# Reshaping a minibinder against a Paenibacillus YopX domain protein

The surface covered by this binder ran along a helix near the target's C-terminus, rich in aromatic and leucine side chains, and spread onto neighbouring strands and loops. The target was a YopX protein domain-containing protein from Paenibacillus, and the binder a 78-residue helical miniprotein. All structures and binding effects here were computed, and none was measured.

Target sequence: MSVSHDSRKGDKIYVIEGFIAKPYFDEEDNFDIMASTRLDVGDSVEYIDWYDKYVGDNLYKNIQYKHHITGEILGAVETYFVTEEVWNGLLDYFKNSDA

Starting binder: SEEERERARRRFEAYVRRQTPRLVRLLREAGASERLVAFSISLLREVIRLARYDLRLAQAYARLVIYFVQRFVAERRQ

Computed backbone of the complex, before any changes:
């Protein structure tokens, strides 16, 4: 069900919550919000791996992914994504009037 | 805190329960089959159950269901 459980490197995954893309590796990097790429619901990216990240005392699963246009290696919290299977299943059901 | 998390969960569940009849009305007015309406209701019920285990994921899935309903309605209106 979750992207981290079901995905393999190279899989397409879909964004389900809009966010500003940020580098995977980086707090001290030159982050330029004017140059940052926004991802929106329905955009797809390439899954690479998952990793744990602390935000305060809380541990979250994050996804390392490759941006579909720029090729950048980025990271975001797992709950911003679903697998291609989940995305296509919902899309198909809402398009199919007899489903 | 635990109390804050429980309050957030209850607010979310109330929100989803309020949105369900509104989304059903939108679907029916847009010509959705009763099968699609029932499916949408069951998805939102499962989202409420999910919130007991993972509120952030449940919130994301609720937005996703609403997104697809609104997309369906928009496509049918023109």
């Amino acid at each position: 069900m979750s992207v981290s459980h079901d995905s393999r490197k190279g899989d397409k995954i879909y964004v389900i919550e809009g966010f500003i893309a940020k580098p995977y590796f980086d707090e001290e990097d030159n982050f330029d919000i004017m140059a940052s790429t926004r991802l929106d619901v329905g955009d797809s990216v390439e899954y690479i791996d998952w990793y744990d990240k602390y935000v305060g005392d809380n541990l979250y699963k994050n996804i390392q992914y490759k941006h579909h246009i720029t090729g950048e290696i980025l990271g975001a919290v797992e709950t911003y994504f679903v697998t291609e299977e989940v995305w296509n299943g919902l899309l198909d059901y809402f398009k199919n009037s007899d489903a | 805190s635990e109390e804050e998390r429980e309050r957030a969960r209850r607010r979310f569940e109330a929100y989803v329960r309020r949105q369900t009849p509104r989304l059903v009305r939108l679907l029916r007015e847009a010509g959705a089959s009763e099968r699609l309406v029932a499916f949408s209701i069951s998805l939102l019920r499962e989202v409420i159950r999910l919130a007991r285990y993972d509120l952030r994921l449940a919130q994301a899935y609720a937005r996703l269901v609403i997104y697809f309903v609104q997309r369906f309605v928009a496509e049918r209106r023109q």

Every swap was made in the binder, on the running best, and was carried forward only where stated.

## L64P and F68W

The mutant with L64P and F68W was predicted to bind more weakly than the starting design. In the binder's third helix, L64 had rested against target I16, W87 and L90, and F68 against target W87, L90, L91 and F94. The mutant could not be placed reliably, perhaps because proline disrupted the helix or tryptophan crowded this hydrophobic patch.

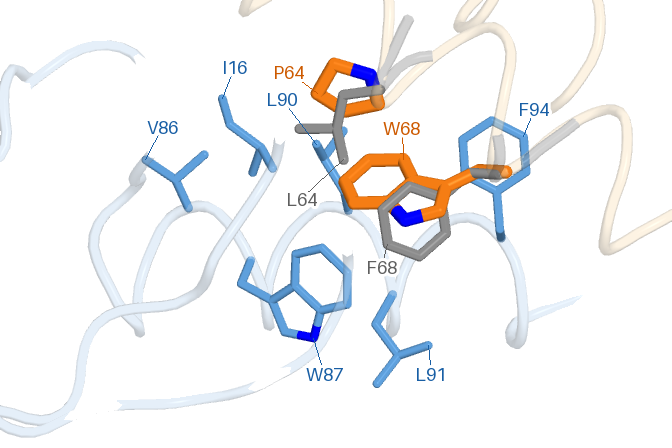
F68W and L64P, laid onto the earlier pose near target W87 and L90, with old side chains gray, new ones orange and target residues blue. The close-ups each come from a single predicted structure, whose polar contacts are dashed; only those that persist from model to model count as bonds in the text.

## R35H, Y61F and L64V

With R35H, Y61F and L64V, predicted affinity was compromised. Binder R35 had grazed target Y93, and Y61 had leaned on target V82. No dependable complex emerged. Valine, shorter than leucine and less suited to helices, may have filled position 64 poorly.

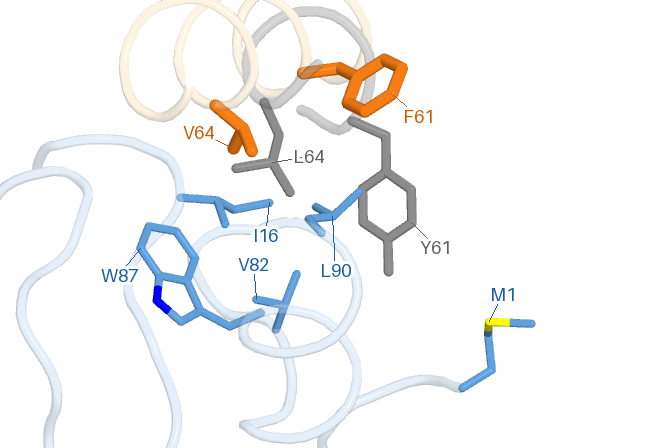
L64V and Y61F near target I16, V82, W87 and L90.

## L36I, L57A and Y67M

In the L36I, L57A and Y67M mutant, modelled recognition of the target was poorer. Binder L36, in the second helix, had met target Y93 and F94, L57 had brushed target T79, and Y67 had covered target V41 and W87. The binding mode became uncertain, possibly through altered branching at 36 or the lost ring at 67.

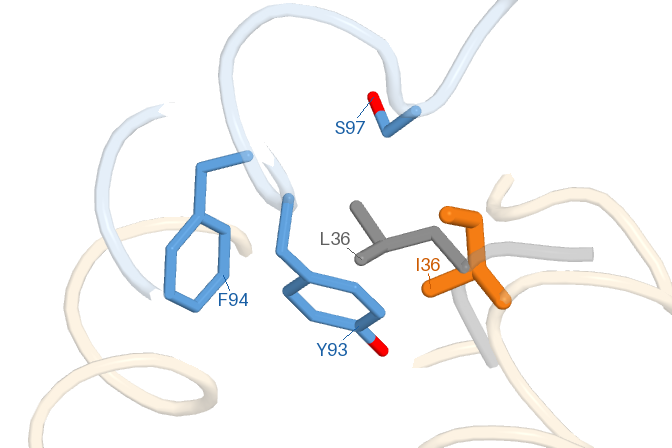
L36I beside target Y93, F94 and S97.

## L57Q, V65I and Q70N

Combining L57Q, V65I and Q70N gave weaker predicted binding than the running best. Binder L57 had only skimmed target T79, while V65 and Q70 had no lasting target partners. These sparse contacts did not explain why the complex became uncertain.

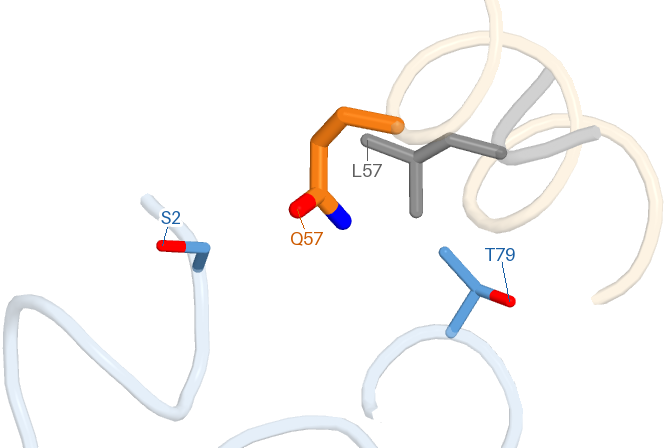
L57Q near target S2 and T79.

## F39Y and L57Q

Predicted affinity improved greatly with F39Y and L57Q, and this mutant became the running best. Binder Y39 kept the phenylalanine's contact with target Y93 while adding a hydroxyl, and Q57 settled against target T79 more fully than leucine had. An unfavorable approach between binder R71 and target K95, both positive, also disappeared. L57Q had just appeared in a losing mutant, so its companions evidently mattered.

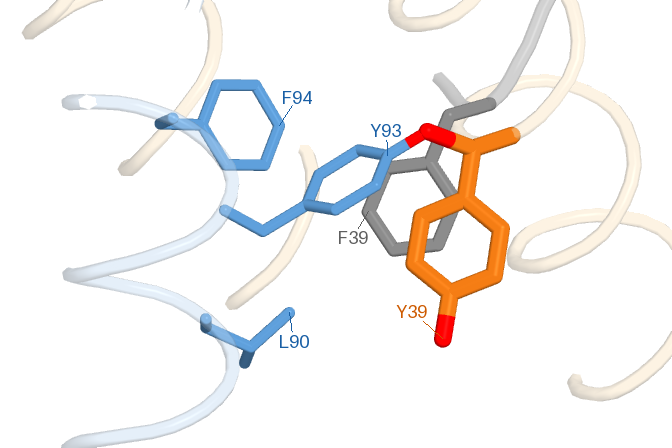
F39Y beside target L90, Y93 and F94.

## S33V, L36A and Y67E

Modelled recognition was far poorer with S33V, L36A and Y67E, and no pose could be trusted. Binder S33, in a loop, had brushed target S97, L36 had lain against target Y93, F94 and S97, and Y67 against target V41. Alanine removed hydrophobic bulk and glutamate brought charge to a nonpolar contact, either of which could have hurt.

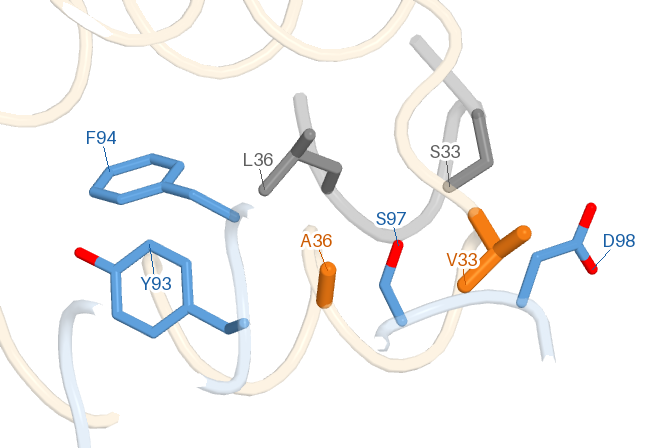
L36A and S33V near target Y93, F94, S97 and D98.

## Y39W and R56F

The Y39W and R56F mutant was expected to bind much more weakly than the running best, and its placement was unresolved. Binder Y39 had rested on target Y93, while R56 had both lain against and hydrogen-bonded to target Y60. Phenylalanine could not supply that bond, and tryptophan may have been too large at 39.

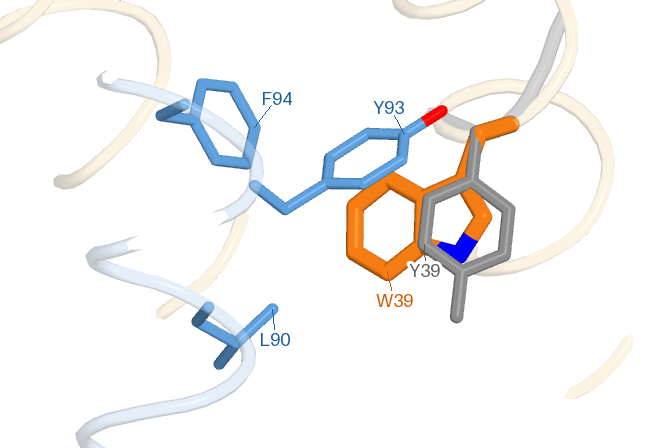
Y39W, laid onto the earlier pose, near target L90, Y93 and F94.

## L50F and F68M

For L50F with F68M, computed affinity dropped sharply and no reliable complex formed. Binder L50 had only grazed target M1, whereas F68 had sat among target W87, L90, L91 and F94. Trading that flat ring for a flexible chain seemed the likelier cause, though it was not tested alone.

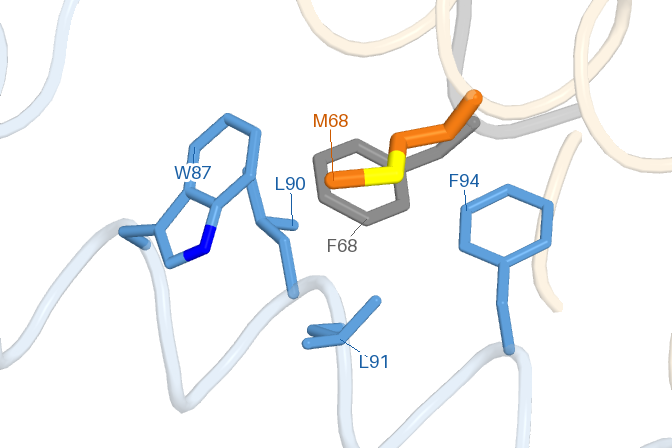
F68M among target W87, L90, L91 and F94.

## L43K, L64M and F68L

In the L43K, L64M and F68L mutant, predicted recognition was much poorer, with no settled pose. All three binder positions had bordered target L90, though L43 only lightly. Lysine put a charge beside that leucine, and the other swaps, while hydrophobic, may have fitted less closely around target W87.

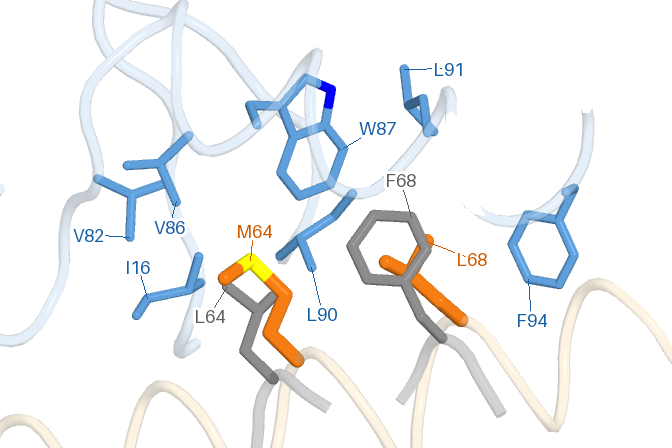
L64M and F68L near target I16, W87, L90 and F94.

## R35A, Y67I and R76V

Together, R35A, Y67I and R76V gave far weaker predicted binding and an uncertain complex. Binder R35 had skimmed target Y93 and A99, R76 had lacked a steady partner, and Y67 had met target V41. Isoleucine may have lacked the tyrosine's reach, though losing two surface charges could also have mattered.

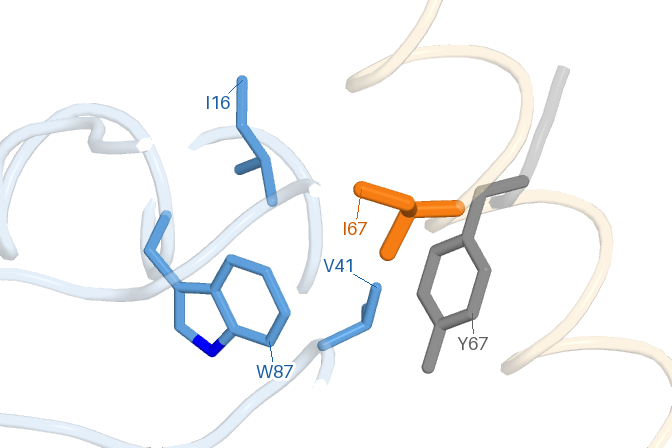
Y67I near target I16, V41 and W87.

## Q19E, F72Y and R76K

Predicted affinity improved with Q19E, F72Y and R76K, making this the running best. Binder Y72 kept the ring contact with target F94 and added a hydrogen bond to target D98. Binder K76 formed a salt bridge with the same aspartate, where arginine had made no steady contact. Position 19 remained without a target partner, so the gain plausibly came from engaging this acidic edge.

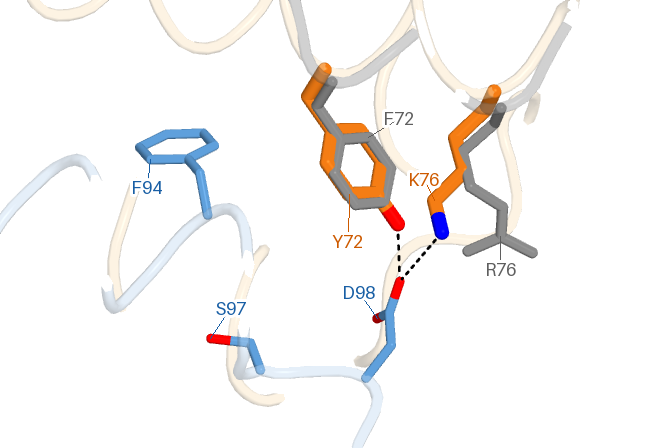
F72Y and R76K near target F94, S97 and D98.

## Y39F and Y72N

Modelled recognition was far poorer with Y39F and Y72N, which left no credible pose. Binder Y39 had touched target L90 and Y93, and Y72 had bridged target F94 and D98. Phenylalanine at 39 had been compatible with the starting complex, so suspicion fell more on the short, ringless asparagine at 72.

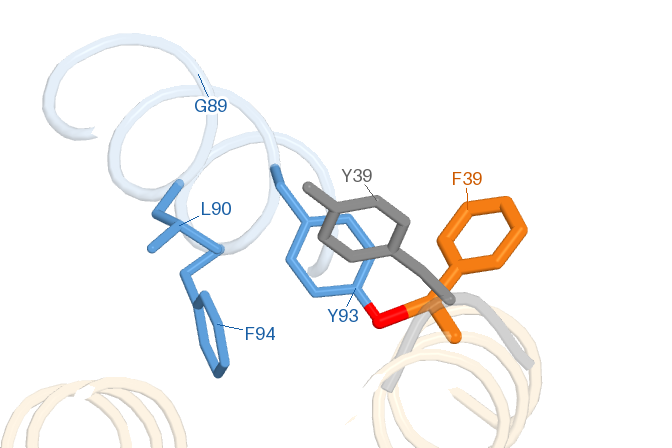
Y39F near target L90, Y93 and F94.

## S40V, L44G and Y53E

The mutant with S40V, L44G and Y53E was predicted to bind more strongly and became the running best. Binder V40 pressed against target F94, which serine had merely brushed, a plausible benefit of a nonpolar side chain facing a ring. Positions 44 and 53 had no steady target contact before or after. Elsewhere, binder Y39 gained target F94 and Q57 gained target S2, while L36 lost target Y93. The gain could not be assigned to one swap.

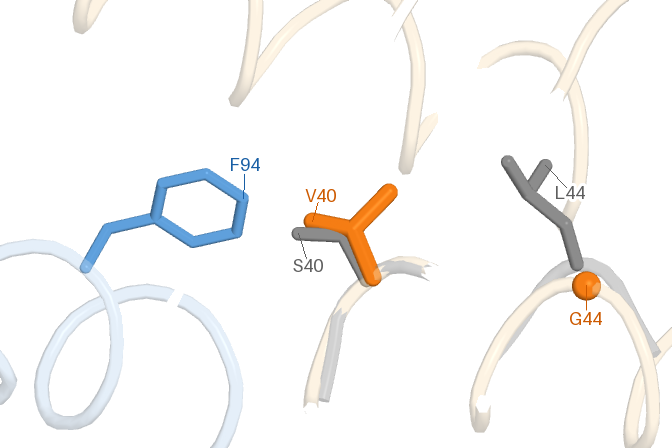
S40V and L44G, shown with target F94.

## L43E, Q57E and F68P

With L43E, Q57E and F68P, predicted affinity was severely compromised and the pose was lost. Binder L43 had lain against target L90, and Q57 had touched target S2 and hydrogen-bonded to target E78. The glutamates therefore risked burying a charge and repelling another, while proline removed the ring at 68 and probably strained the helix.

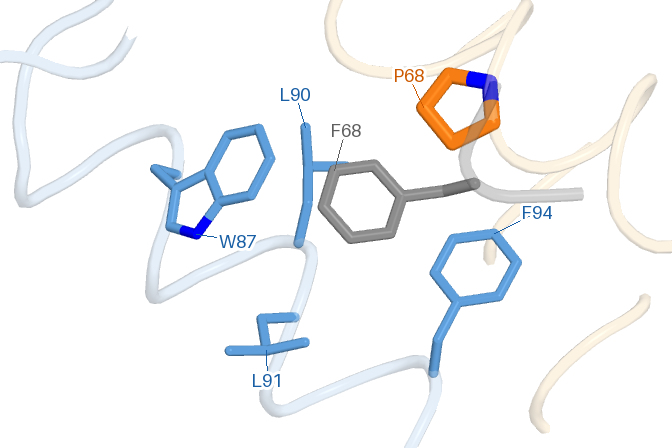
F68P, laid onto the earlier pose, near target W87, L90, L91 and F94.

## Y61F and F68W

In the Y61F and F68W mutant, computed recognition was far poorer, without a dependable pose. Binder Y61 had rested on target M1 and lost only a hydroxyl. Tryptophan was the larger change, and may not have fitted the space F68 occupied between target W87 and F94.

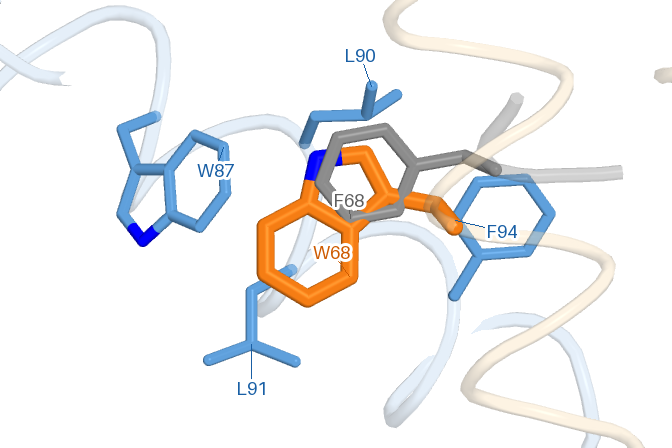
F68W among target W87, L90, L91 and F94.

## S33E, Q57R and F68W

Combining S33E, Q57R and F68W gave much weaker predicted binding and no trustworthy placement. Binder S33 had hydrogen-bonded to target D98 and the backbone of target S97, so glutamate there risked repulsion. Arginine at 57 might have suited target E78, but any benefit was hidden in a mutant that again enlarged F68.

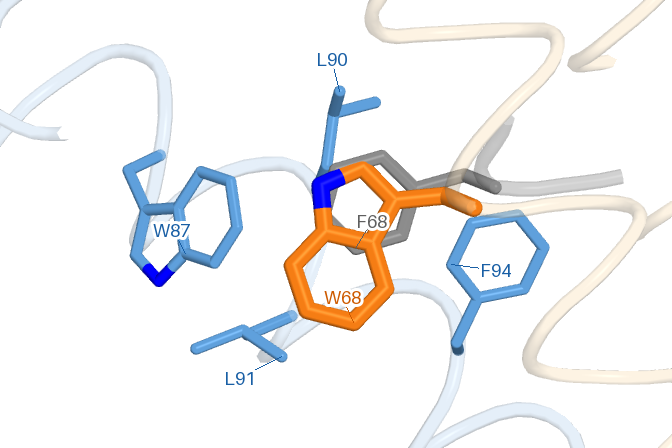
F68W beside target W87, L90, L91 and F94.

## R35H and Q57W

Predicted affinity was compromised by R35H and Q57W, although the complex held. Binder R35 had lain against target Y93, whereas histidine only grazed target Y93 and S97. Binder W57 kept target S2 and reached target M1 but lost the hydrogen bond to target E78. The added bulk apparently did not repay these losses.

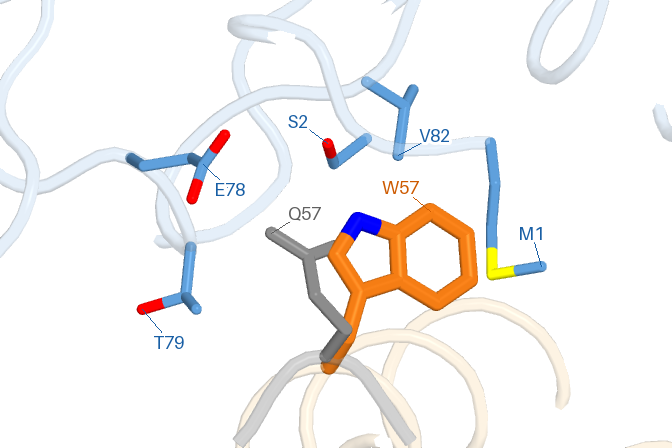
Q57W near target M1, S2, E78 and T79.

## E4A, I41R and Y61F

With E4A, I41R and Y61F, modelled recognition was essentially intact, and the running best was kept. Binder positions 4 and 41 had no steady target partners in either form. F61 gave up the tyrosine's contact with target M1 and lightly touched target V86 and L90. This tolerance pointed to F68W as the main liability in the earlier Y61F and F68W pair.

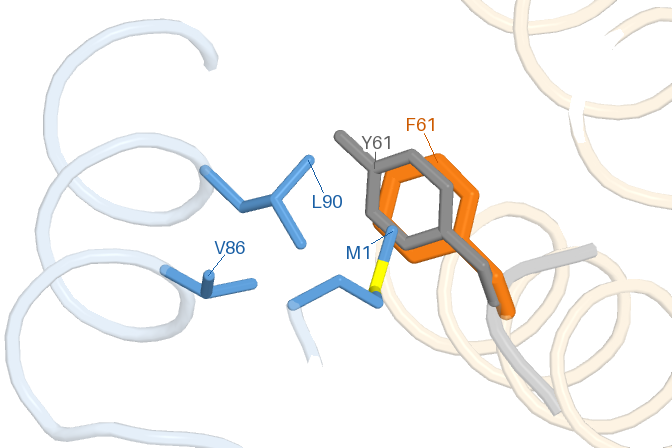
Y61F near target M1, V86 and L90.

## The resulting design

The best design carried Q19E, F39Y, S40V, L44G, Y53E, L57Q, F72Y and R76K. It was predicted to bind far better than the start, with a confidently modelled interface.

Final binder: SEEERERARRRFEAYVRRETPRLVRLLREAGASERLVAYVISLGREVIRLAREDLRQAQAYARLVIYFVQRYVAEKRQ

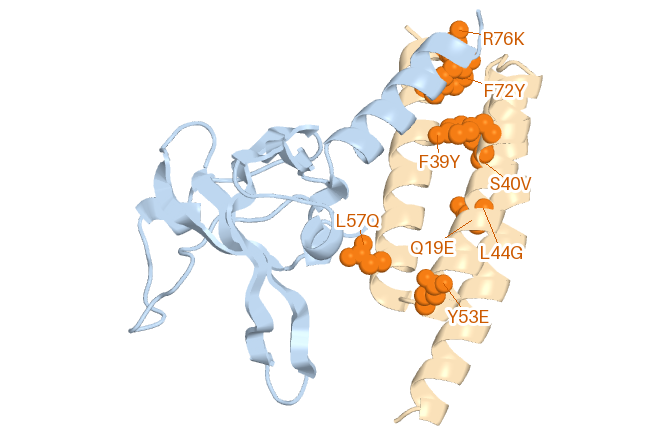
The final complex, with the target pale blue, the binder pale orange and side chains that differ from the start as orange spheres.

## What this target wants from a binder

The predictions favored close hydrophobic cover of target W87, L90, L91, Y93 and F94. Binder F68 and L64 formed the centre, supported by L36, Y39, V40, L43 and V69, with Y67 reaching target V41. Every mutant that altered binder 36, 64, 67 or 68 fared worse, though each carried other swaps too.

At the rim, the predictions favored matched polar groups: binder S33, Y72 and K76 around target D98, Q57 by target E78, R63 against target E17, and R56 by target L59 and Y60. Binder position 61 accepted either tyrosine or phenylalanine. The changes to avoid, on this computed evidence, were proline in the third helix, tryptophan or a nonaromatic residue at 68, charges against the hydrophobic patch, and acidic side chains facing target E78 or D98.